The target is YjbG, a polysaccharide synthesis-related protein from Vibrio, and the sequence shown may be one domain of it.

Target: MRLLKLLSILGICFFSNTIHAALHQTTVELTLPSKSLSFNGKVRVLELIQAGIQQGAYIDYTLATTLFDESKQAREEVSSLRSFVLNQLMQKNLTSHPFYKFLQKNSFSKRMLSNLDLDELRLHQEKNPLVNGNLSLHTPKRTDKVLFLGNLDKIVVIKDQQGIPLSNILENIGAVYDNRKPYPVIIYPDGNVVTPAKGSWRNTYYYLPPLSIVYFPFDDYQQSELDQNIVELLTLLKTHQ
Starting design: MRIRVRVRARGRRFEVEFEDDDLDDDADDDEVLAAAQALFVRGSDPVIEEFTRESSRGVRTVRVS

The two are predicted to dock like this:
Amino acid sequence: MRLLKLLSILGICFFSNTIHAALHQTTVELTLPSKSLSFNGKVRVLELIQAGIQQGAYIDYTLATTLFDESKQAREEVSSLRSFVLNQLMQKNLTSHPFYKFLQKNSFSKRMLSNLDLDELRLHQEKNPLVNGNLSLHTPKRTDKVLFLGNLDKIVVIKDQQGIPLSNILENIGAVYDNRKPYPVIIYPDGNVVTPAKGSWRNTYYYLPPLSIVYFPFDDYQQSELDQNIVELLTLLKTHQ
Amino acid sequence: MRIRVRVRARGRRFEVEFEDDDLDDDADDDEVLAAAQALFVRGSDPVIEEFTRESSRGVRTVRVS
């Protein structure tokens, strides 16, 4: 009886902990300020953000405001994508390249919801879903920085560029841009990807919102598994700005 | 060394920031300016108005034009 009671108590504690984890507990890590929120069960995105604001978060830039999935499965999927990209770059002898080092130094998470706007969440129930699990809420400041990287000799940050078309910037930065390279891919802060068509630079101006990424492919993007996987990975970048 | 360059090109102003690991923390301002100038197309008209150099030795702004 004494040994059986000890085994039963241990079994009950283990079983109770397993049941609690399976009941859709929701945790949300804030990045600014660095705090953790907990909810019993599912939570509406609006309620999640309002709780974050009460703990000191501030939505400065809605286009870049993002909810990430931090579940073990999501982390493993992102880690696999990042490892695949790094291995492909290694096979190209690019382990000393600035972009390879960038991928090693930066963090990536699975994007769940983007462009989180309090007014839209309040007005449109379809934009205010229930969410659950291990999440993080990123609320970057609106800083006019655009990141230029990929098949370049240096990683370059362009600042104070609002109102200047991308084509004009590229005409001045020759050490970054070579007219013989493939056209760059534009990655917006909400994760939207634009691939300007060949020749569109003459007839269409692209203006970059703050925190956009300009990616220079290593190959022809449309035919390159590597470049497509890199762009997918870059849409998952967690900015610290 | 982290370098920020204020540039005027064709009547528009923007800033370019990059890191240069080949520059020593005690590099003179002419060496830093040359690294900044190397980012731009030769024969184009970008004018470097100033640059800021940032290293373990501190932050300093140099006016060029």
């Amino acid at each position: 009886m004494r040994l059986l009671k000890l085994l039963s108590i241990l079994g009950i504690c283990f079983f109770s902990n397993t049941i609690h984890a399976a009941l859709h507990q929701t945790t949300v890590e804030l990045t600014l300020p660095s705090k953790s929120l907990s909810f019993n069960g599912k939570v509406r995105v609006l309620e999640l953000i309002q709780a974050g604001i009460q703990q000191g978060a501030y939505i400065d830039y809605t286009l870049a405001t993002t909810l990430f999935d931090e579940s073990k499965q999501a982390r493993e999927e992102v880690s696999s994508l990042r490892s695949f990209v790094l291995n492909q770059l290694m096979q190209k002898n690019l382990t000393s390249h600035p972009f390879y080092k960038f991928l090693q130094k930066n963090s990536f998470s699975k994007r769940m919801l983007s462009n989180l706007d309090l007014d839209e969440l309040r007005l449109h129930q379809e934009k205010n879903p229930l969410v659950n699990g291990n999440l993080s809420l990123h609320t970057p400041k609106r800083t006019d920085k655009v990141l230029f990287l990929g098949n370049l000799d240096k990683i370059v940050v362009i600042k104070d560029q609002q109102g200047i078309p991308l084509s004009n910037i590229l005409e001045n930065i020759g050490a970054v841009y070579d007219n013989r390279k493939p056209y760059p891919v534009i990655i917006y802060p909400d994760g939207n990807v634009v691939t300007p068509a060949k020749g569109s630079w003459r007839n269409t101006y692209y203006y970059l919102p703050p925190l956009s990424i300009v990616y220079f492919p290593f190959d022809d993007y449309q035919q390159s598994e590597l470049d497509q996987n890199i762009v997918e990975l870059l849409t998952l970048l967690k900015t610290h700005q | 060394m982290r370098i920020r360059v204020r540039v005027r090109a064709r009547g528009r102003r923007f800033e370019v920031e990059f890191e240069d690991d080949d520059l020593d923390d005690d590099a003179d301002d002419d060496e830093v300016l040359a690294a900044a100038q190397a980012l731009f197309v030769r024969g184009s008209d970008p004018v470097i108005e100033e640059f800021t150099r940032e290293s373990s030795r501190g932050v300093r702004t140099v006016r060029v034009s």

Every structure and every effect on binding described here is a plausible guess from a structure prediction model; nothing has been measured.

Affinity of the binder for the target following Arg12 to Gln, Val41 to Asn and Ser44 to Ala, with the starting design as reference, is predicted to increase. Position 12 lies on the binder's second strand, where Gln12 stays against the target's Ile164 but gives up arginine's hydrogen bond to the backbone of Gly163. Positions 41 and 44 share the loop after the helix. Asn41 keeps the backbone hydrogen bond with the target's Asn172 and trades valine's contacts with Asn172 and Gly174 for a side-chain hydrogen bond to the backbone of Glu171. Ala44 settles against Asn172, which Ser44 only grazes, and the binder's unchanged Ala9 now touches Asn172 too. Asparagine's polar side chain probably suits this spot better than valine's, though the three substitutions come together and cannot be credited separately. All three are carried forward in the current lead.

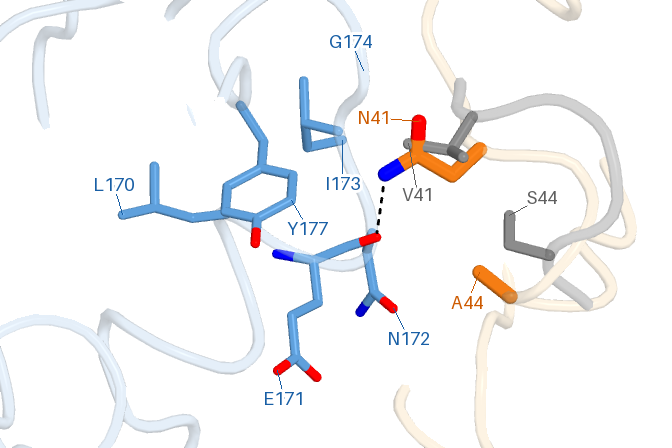
Val41 to Asn and Ser44 to Ala, with the old side chains in gray, the new ones in orange and target residues including Glu171, Asn172 and Gly174 in blue. These views use one predicted model apiece and draw its polar contacts as dashes; the text follows the consensus of the predictions, so the two can differ.

The way I see it, Glu19 to Arg, Asp20 to His and Leu39 to Met together are a predicted non-event for binding. Glu19 and Asp20 sit late in the second strand, in slight contact with the target's Lys154; Glu19 also grazes Ile155. Arg19 keeps only a slight touch on Lys154, and His20 has no steady contact. On the helix, Met39 preserves leucine's backbone hydrogen bonds with Gly174 and Ala175 and adds side-chain contact with Lys154 and Ala175. One reading is that methionine's extra contact offsets the poor match of a positive arginine with a positive lysine. The current lead stays as it is.

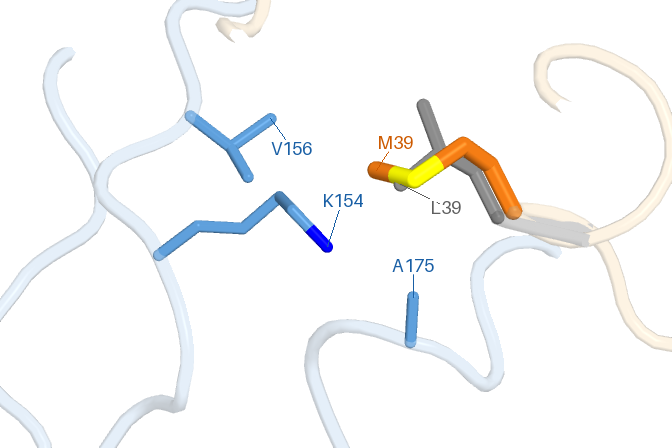
Leu39 to Met, with the target's Lys154, Val156 and Ala175.

The complex formed by the target and the binder bearing Glu19 to Asp, Asn41 to Pro and Ala44 to Ser is predicted to be far looser than with the current lead. The model finds no reliable placement for this mutant, so the new side chains' contacts cannot be read. What is at stake is clearer: in the current lead, Asn41 hydrogen-bonds to the backbone of the target's Glu171 and shares a backbone hydrogen bond with Asn172, Ala44 rests on Asn172, and Glu19 lightly meets Lys154 and Ile155. Proline lacks asparagine's polar side chain, which makes position 41 a suspect, but not a proven one. None of these substitutions is kept.

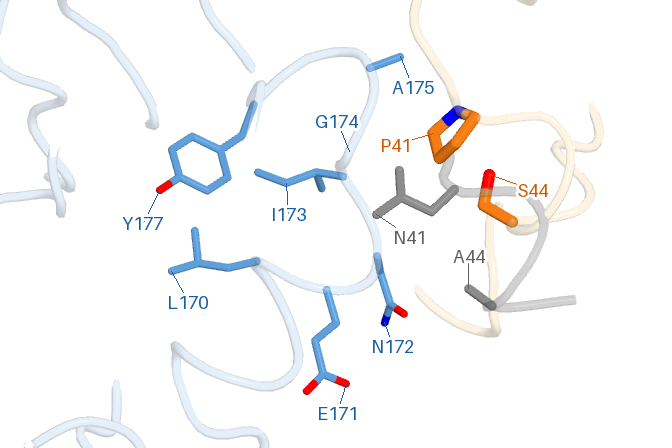
Asn41 to Pro and Ala44 to Ser, with target residues including Glu171, Asn172 and Gly174.

As a result of Gln12 to Arg, Phe14 to Trp and Asn41 to Ser, affinity is predicted to hold. Arg12 stays against the target's Ile164. Trp14, on the same strand, keeps phenylalanine's contacts with Ile164 and Asn172 but exchanges Ile173 for Ile169. Ser41 hydrogen-bonds to the backbones of Glu171, Asn172 and Gly174 and retains the backbone bond with Asn172. Elsewhere, the binder's Asp20 gains contact with Lys154 and its Asp21 a salt bridge with Lys101, while Ala9 and Ala44 lose Asn172 and Val16 loses Ile158. Tryptophan is large and aromatic like phenylalanine, which may be why position 14 accepts it. The current lead is unchanged.

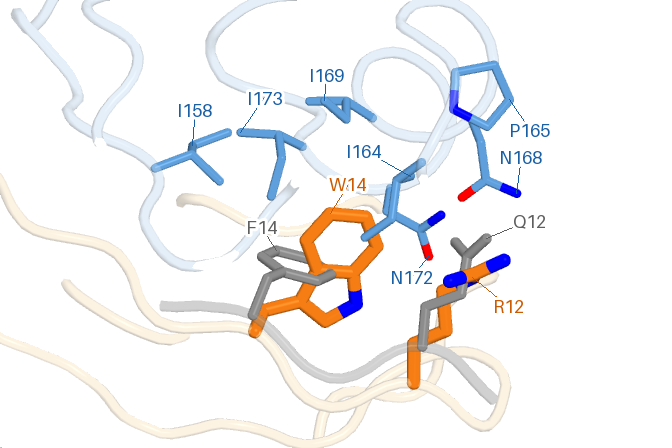
Phe14 to Trp and Gln12 to Arg, with target residues including Ile164, Ile169, Asn172 and Ile173.

Affinity of the binder for the target following Arg10 to Pro, Leu39 to Gln and Phe40 to Tyr, with the current lead as reference, is predicted to decrease sharply. Again the mutant has no trustworthy placement, so only the old contacts can be described. Arg10, in the loop between the first two strands, forms a salt bridge with the target's Glu171. Leu39 shares backbone hydrogen bonds with Gly174 and Ala175, and Phe40, in the loop just after the helix, lies against Ile173. Proline has no charge to pair with Glu171, a likely part of the loss, but the shares of the three substitutions stay unresolved. None is retained.

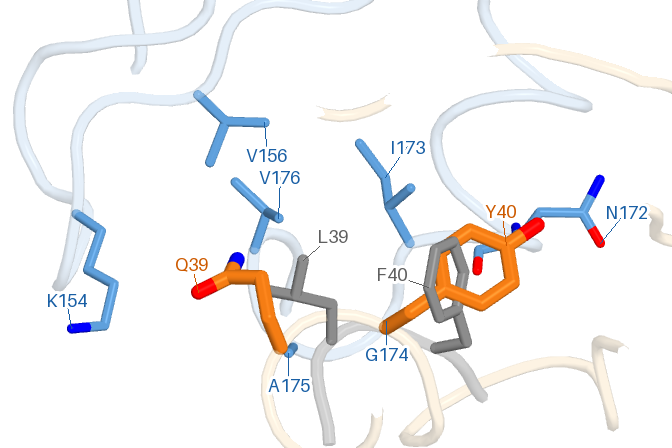
Leu39 to Gln and Phe40 to Tyr, with target residues including Lys154, Ile173, Gly174 and Ala175.

The way I see it, Arg13 to Phe, Glu19 to Val and Phe40 to Trp together are a predicted loss for binding. On the second strand, Arg13 makes slight contact with the target's Asp160 and Ile164, and Phe13 grazes only Ile164. Val19 likewise keeps a light touch on Ile155 but not on Lys154. Trp40 holds Ile173 and adds Asn172, and the binder's Gln12 gains a hydrogen bond to Asn168. Against this, Ala9 loses Asn172 and Val16 loses Ile158. Removing a positive charge near the negative Asp160 may contribute. The current lead stands.

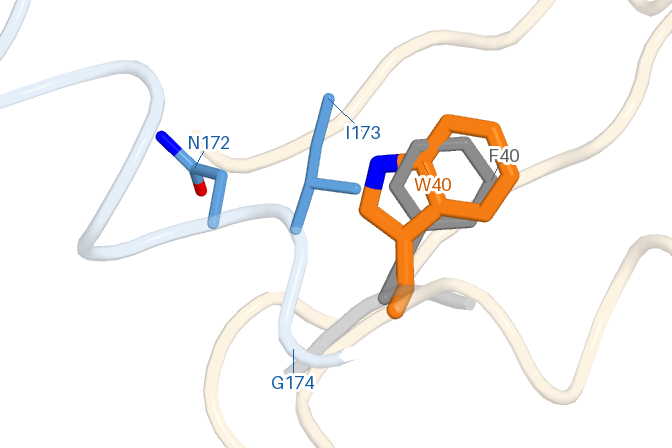
Phe40 to Trp, with the target's Asn172, Ile173 and Gly174.

The complex formed by the target and the binder bearing Gln12 to Arg, Asn41 to Pro and Ala44 to Ser is predicted to be looser than with the current lead. Arg12 remains on the target's Ile164, as it does in the earlier mutant that holds level. Pro41 loses both the side-chain hydrogen bond to the backbone of Glu171 and the backbone bond with Asn172, keeping contact only with Gly174. Ser44 has no steady contact, and Ala9 also comes away from Asn172. The lost hydrogen bonds at position 41 are a likely cause, although Pro41 and Ser44 have appeared only together. The current lead remains.

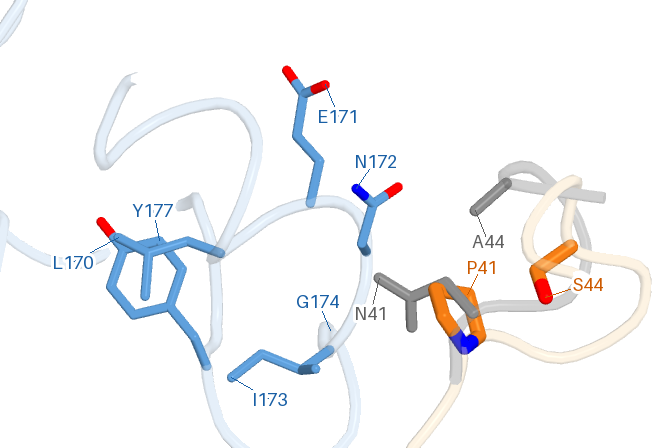
Asn41 to Pro and Ala44 to Ser, with target residues including Glu171, Asn172 and Gly174.

As a result of Phe18 to Tyr, Glu19 to Asp and Asp28 to Thr, affinity is predicted to increase. The contacts do not explain why. Tyr18, on the second strand, lies against the target's Lys154 just as Phe18 does. Asp19 touches Lys154 and Ile155 as lightly as Glu19, and it keeps the negative charge. Position 28, in a loop, has no steady target contact before or after. All three substitutions join the current lead, and Asp19's presence in an earlier, much weaker mutant now looks unlikely to be what harmed it.

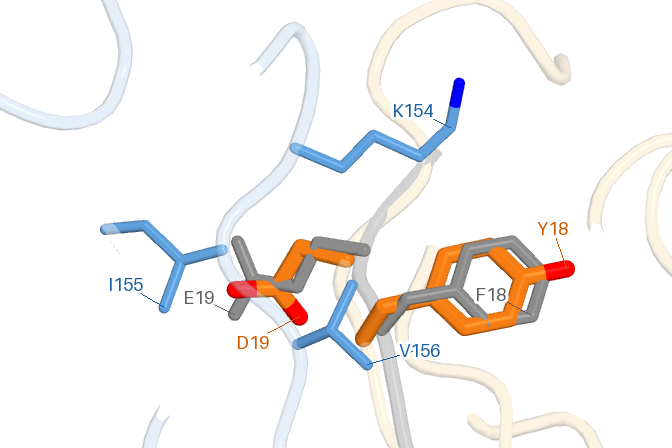
Phe18 to Tyr and Glu19 to Asp, with the target's Lys154, Ile155 and Val156.

Affinity of the binder for the target following Ala9 to His, Glu17 to Asp and Tyr18 to Phe, with the current lead as reference, is predicted to decrease sharply. No dependable placement emerges. In the current lead, Ala9 on the first strand touches the target's Asn172. Glu17, mid-way along the second, shares a backbone hydrogen bond with Val157 and meets Lys159 through both contact and a salt bridge. Tyr18 covers Lys154. Phe18 merely restores the residue of the previous lead, so it is unlikely to account for so large a drop alone. Aspartate is shorter than glutamate and may serve Lys159 less well, but histidine at position 9 is equally open to suspicion. None is kept.

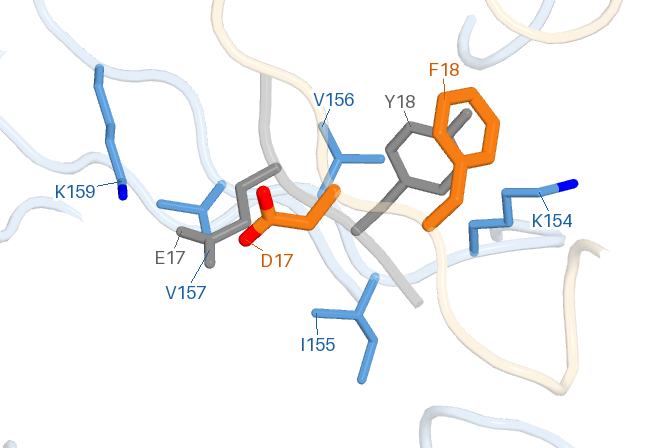
Glu17 to Asp and Tyr18 to Phe, the mutant laid onto the earlier design's pose, with target residues including Lys154, Val157 and Lys159.

The way I see it, Glu17 to Val, Asp21 to Trp and Asn41 to Val together are a predicted loss for binding. Val17 keeps the backbone hydrogen bond with the target's Val157 and still touches Lys159, but the salt bridge is gone. Trp21, in the loop after the strand, finds no steady contact, and neither does Asp21. Val41 keeps the backbone bond with Asn172 and leans on that residue, without asparagine's hydrogen bond to the backbone of Glu171. Losing a negative charge opposite Lys159 probably costs something, as may the change at position 41. The current lead is unchanged.

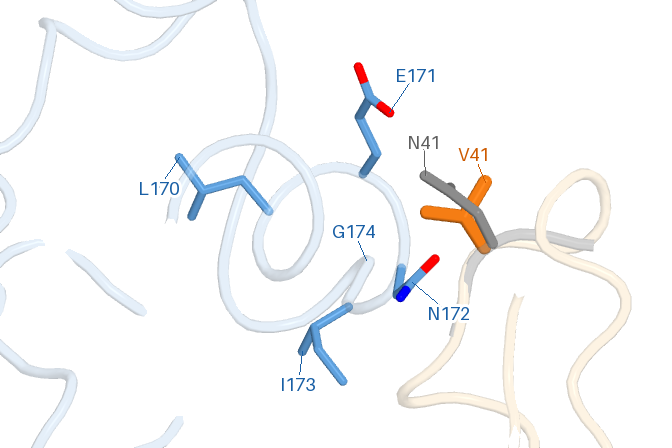
Asn41 to Val, with target residues including Glu171, Asn172 and Gly174.

The complex formed by the target and the binder bearing Val16 to Leu, Ala36 to Val and Asp45 to Asn is predicted to be no different from that of the current lead. Leu16, on the second strand, moves its contact from the target's Ile158 to Val156. Position 36 on the helix and position 45 in the following loop have no steady contact either way. Around them, Phe14 gains Ile158 but loses Asn172, Asp22 gains a salt bridge with Lys154, Leu39 gains a backbone hydrogen bond with Gly174, and Arg4 is no longer close to the like-charged Lys159. Leucine and valine are both oily, which may explain the tolerance at position 16. The current lead stays.

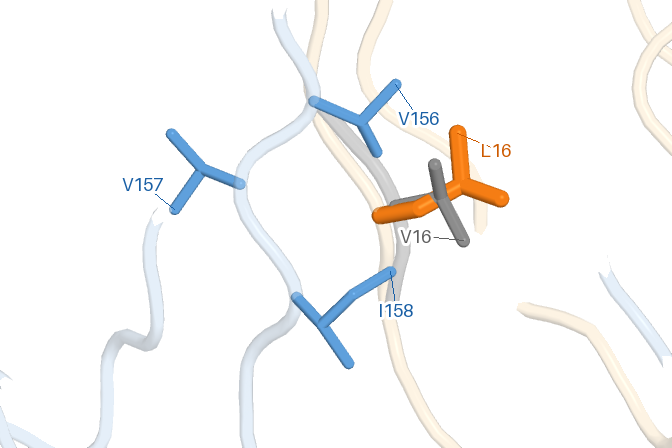
Val16 to Leu, with the target's Val156, Val157 and Ile158.

As a result of Arg42 to Pro, Ser55 to Asp and Ser65 to Ala, affinity is predicted to hold. All three positions lie in loops, and none has steady target contact before or after its substitution. With no part in the interface, they have little direct means of changing it. The current lead is retained.

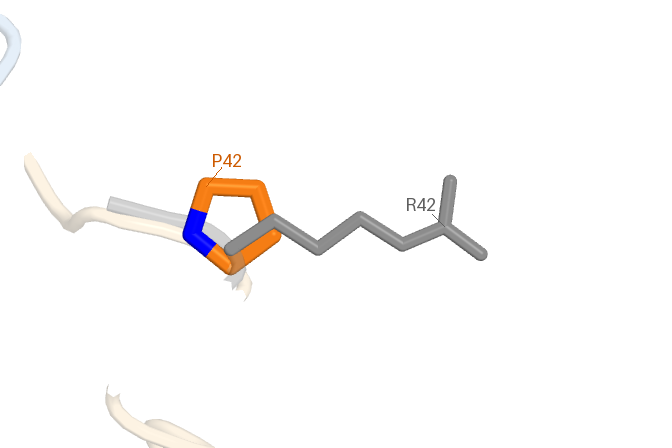
Arg42 to Pro, with no target residue close enough to be drawn.

Affinity of the binder for the target following Arg13 to Val, Leu39 to Phe and Phe40 to Tyr, with the current lead as reference, is predicted to decrease sharply. Val13 still lightly touches the target's Asp160 and Ile164, and Tyr40 still rests on Ile173. Leu39 grazes Lys154 and the stretch from Asn172 to Val176, whereas Phe39 presses on Lys154 and Val156. Meanwhile Arg10 loses its hydrogen bond to Asn172, Glu17 its contact with Lys159, and Asn41 its backbone bond with Asn172. Phenylalanine's greater bulk may disturb these neighbors, though the mutant cannot single it out. None of the substitutions is adopted.

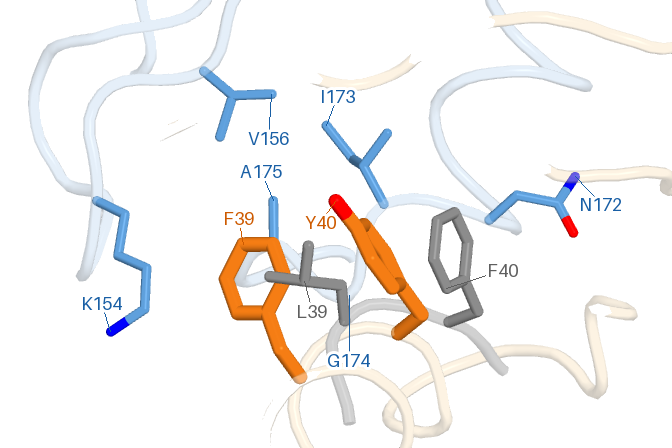
Leu39 to Phe and Phe40 to Tyr, with target residues including Lys154, Val156, Asn172 and Ile173.

The way I see it, Phe14 to Ile, Tyr18 to Ser and Asn41 to Lys together are a large predicted loss for binding. Phe14 sits firmly on the target's Ile164 and Asn172; Ile14 has only light, scattered contacts, Ile164 among them. Ser18 gives up Lys154 for a hydrogen bond to the backbone of Ile155. Lys41 is well engaged, touching Glu171 through Gly174, hydrogen-bonding to the backbone of Leu170 and keeping the backbone bond with Asn172. Asp20 also gains a salt bridge with Lys154, and Leu39 a backbone bond with Gly174. Yet Ala9, Val16 and Glu17 lose contact with Asn172, Ile158 and Lys159 respectively. Isoleucine is smaller than phenylalanine and not aromatic, which may weaken the center of the strand. The current lead stands.

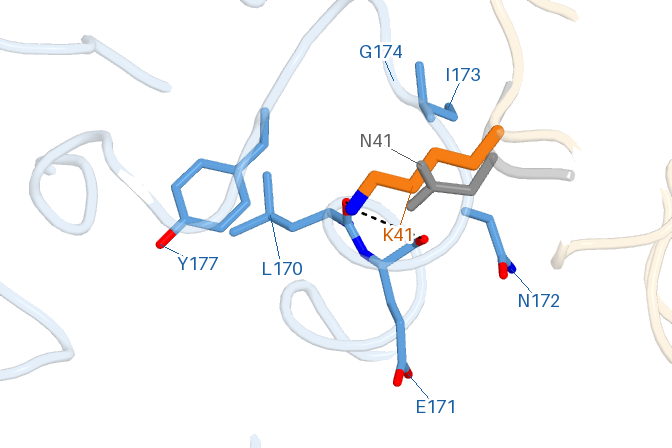
Asn41 to Lys, with target residues including Leu170, Glu171, Asn172 and Gly174.

The complex formed by the target and the binder bearing Glu15 to Asp, Glu17 to Pro and Tyr18 to Val is predicted to be far looser than with the current lead. This mutant, too, lacks a reliable placement. In the current lead, Glu15 shares a backbone hydrogen bond with the target's Lys159 and touches its side chain, despite lying near the like-charged Asp160. Glu17 bonds through its backbone to Val157 and forms a salt bridge with Lys159, and Tyr18 covers Lys154. Proline cannot supply the negative charge that Glu17 offers Lys159, a probable part of the loss. No substitution is carried forward.

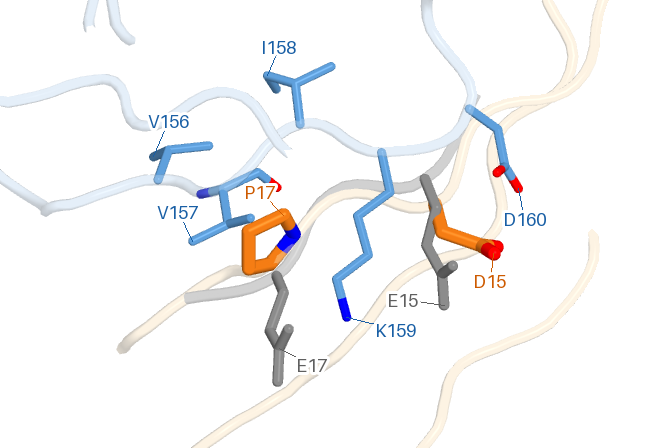
Glu17 to Pro and Glu15 to Asp, the mutant laid onto the earlier design's pose, with target residues including Val157, Lys159 and Asp160.

As a result of Gln12 to Glu, Phe14 to His and Glu15 to Ile, affinity is predicted to decrease. New contacts are plentiful: Glu12 keeps the target's Ile164 and adds Asn168 and Asn172, His14 touches Ile164, Ile169 and Ile173 and hydrogen-bonds to Asn172, and Ile15 keeps its backbone bond and contact with Lys159 while also touching Asp160. Ala9 and Leu39 gain backbone hydrogen bonds, to Asn172 and Gly174, and Leu39 also meets Ala175. Only Val16's contact with Ile158 is lost. Histidine is more polar than phenylalanine and may suit the isoleucines here less well, but the contacts alone do not settle the matter. The current lead is kept.

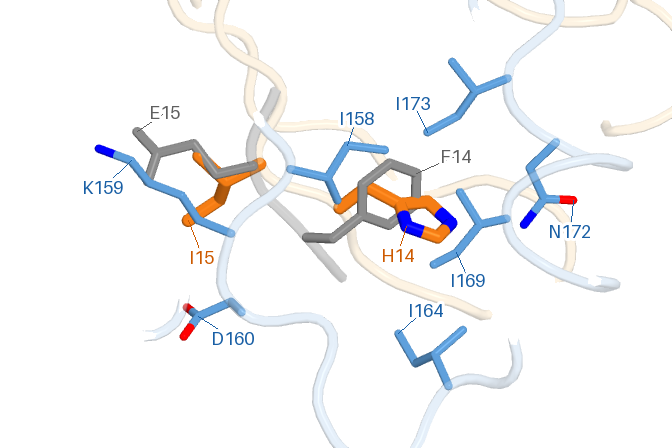
Phe14 to His and Glu15 to Ile, with target residues including Lys159, Asp160, Ile164 and Asn172.

The overall best is therefore the current lead, which differs from the starting design by Arg12 to Gln, Phe18 to Tyr, Glu19 to Asp, Asp28 to Thr, Val41 to Asn and Ser44 to Ala, and is predicted to bind better than it.

Final design: MRIRVRVRARGQRFEVEYDDDDLDDDATDDEVLAAAQALFNRGADPVIEEFTRESSRGVRTVRVS

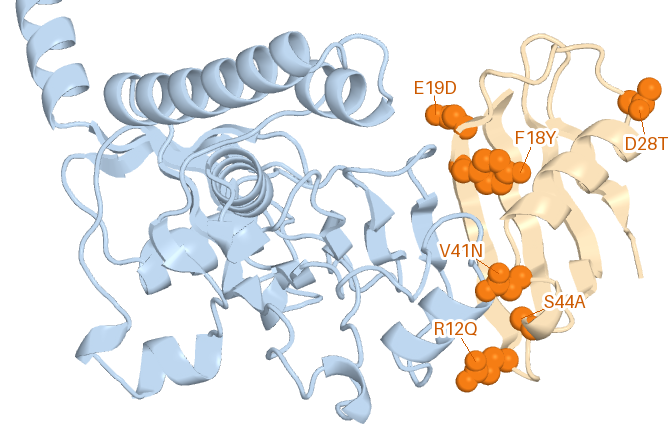
The whole final complex, with the target in pale blue, the binder in pale orange and the side chains that differ from the start as orange spheres.

What this target wants, as far as the predictions show, is a second strand that alternates oily and charged side chains along its own strand, backed by the loop after the helix. At position 14 they favor a large, oily aromatic: tryptophan holds level, while isoleucine and histidine occur only in weaker mutants. Position 16 accepts valine or leucine. Position 17 favors glutamate facing Lys159, since aspartate, valine and proline all accompany losses, and glutamate also looks the safer choice at position 15. An aromatic at position 18 suits Lys154.

In the loop, position 41 favors a small polar side chain, asparagine or serine, that can hydrogen-bond to the target's backbone near Glu171. Alanine at position 44 and phenylalanine at position 40 are the safer choices, as is arginine at position 10, opposite Glu171. At position 39, leucine or methionine serves better than glutamine or phenylalanine appears to.

The predictions advise against proline at positions 10, 17 and 41, and against trading Glu17's charge away. They also warn that added contacts need not mean tighter binding. Most of these substitutions were tried in company, so each lesson is a leaning that single substitutions could still overturn.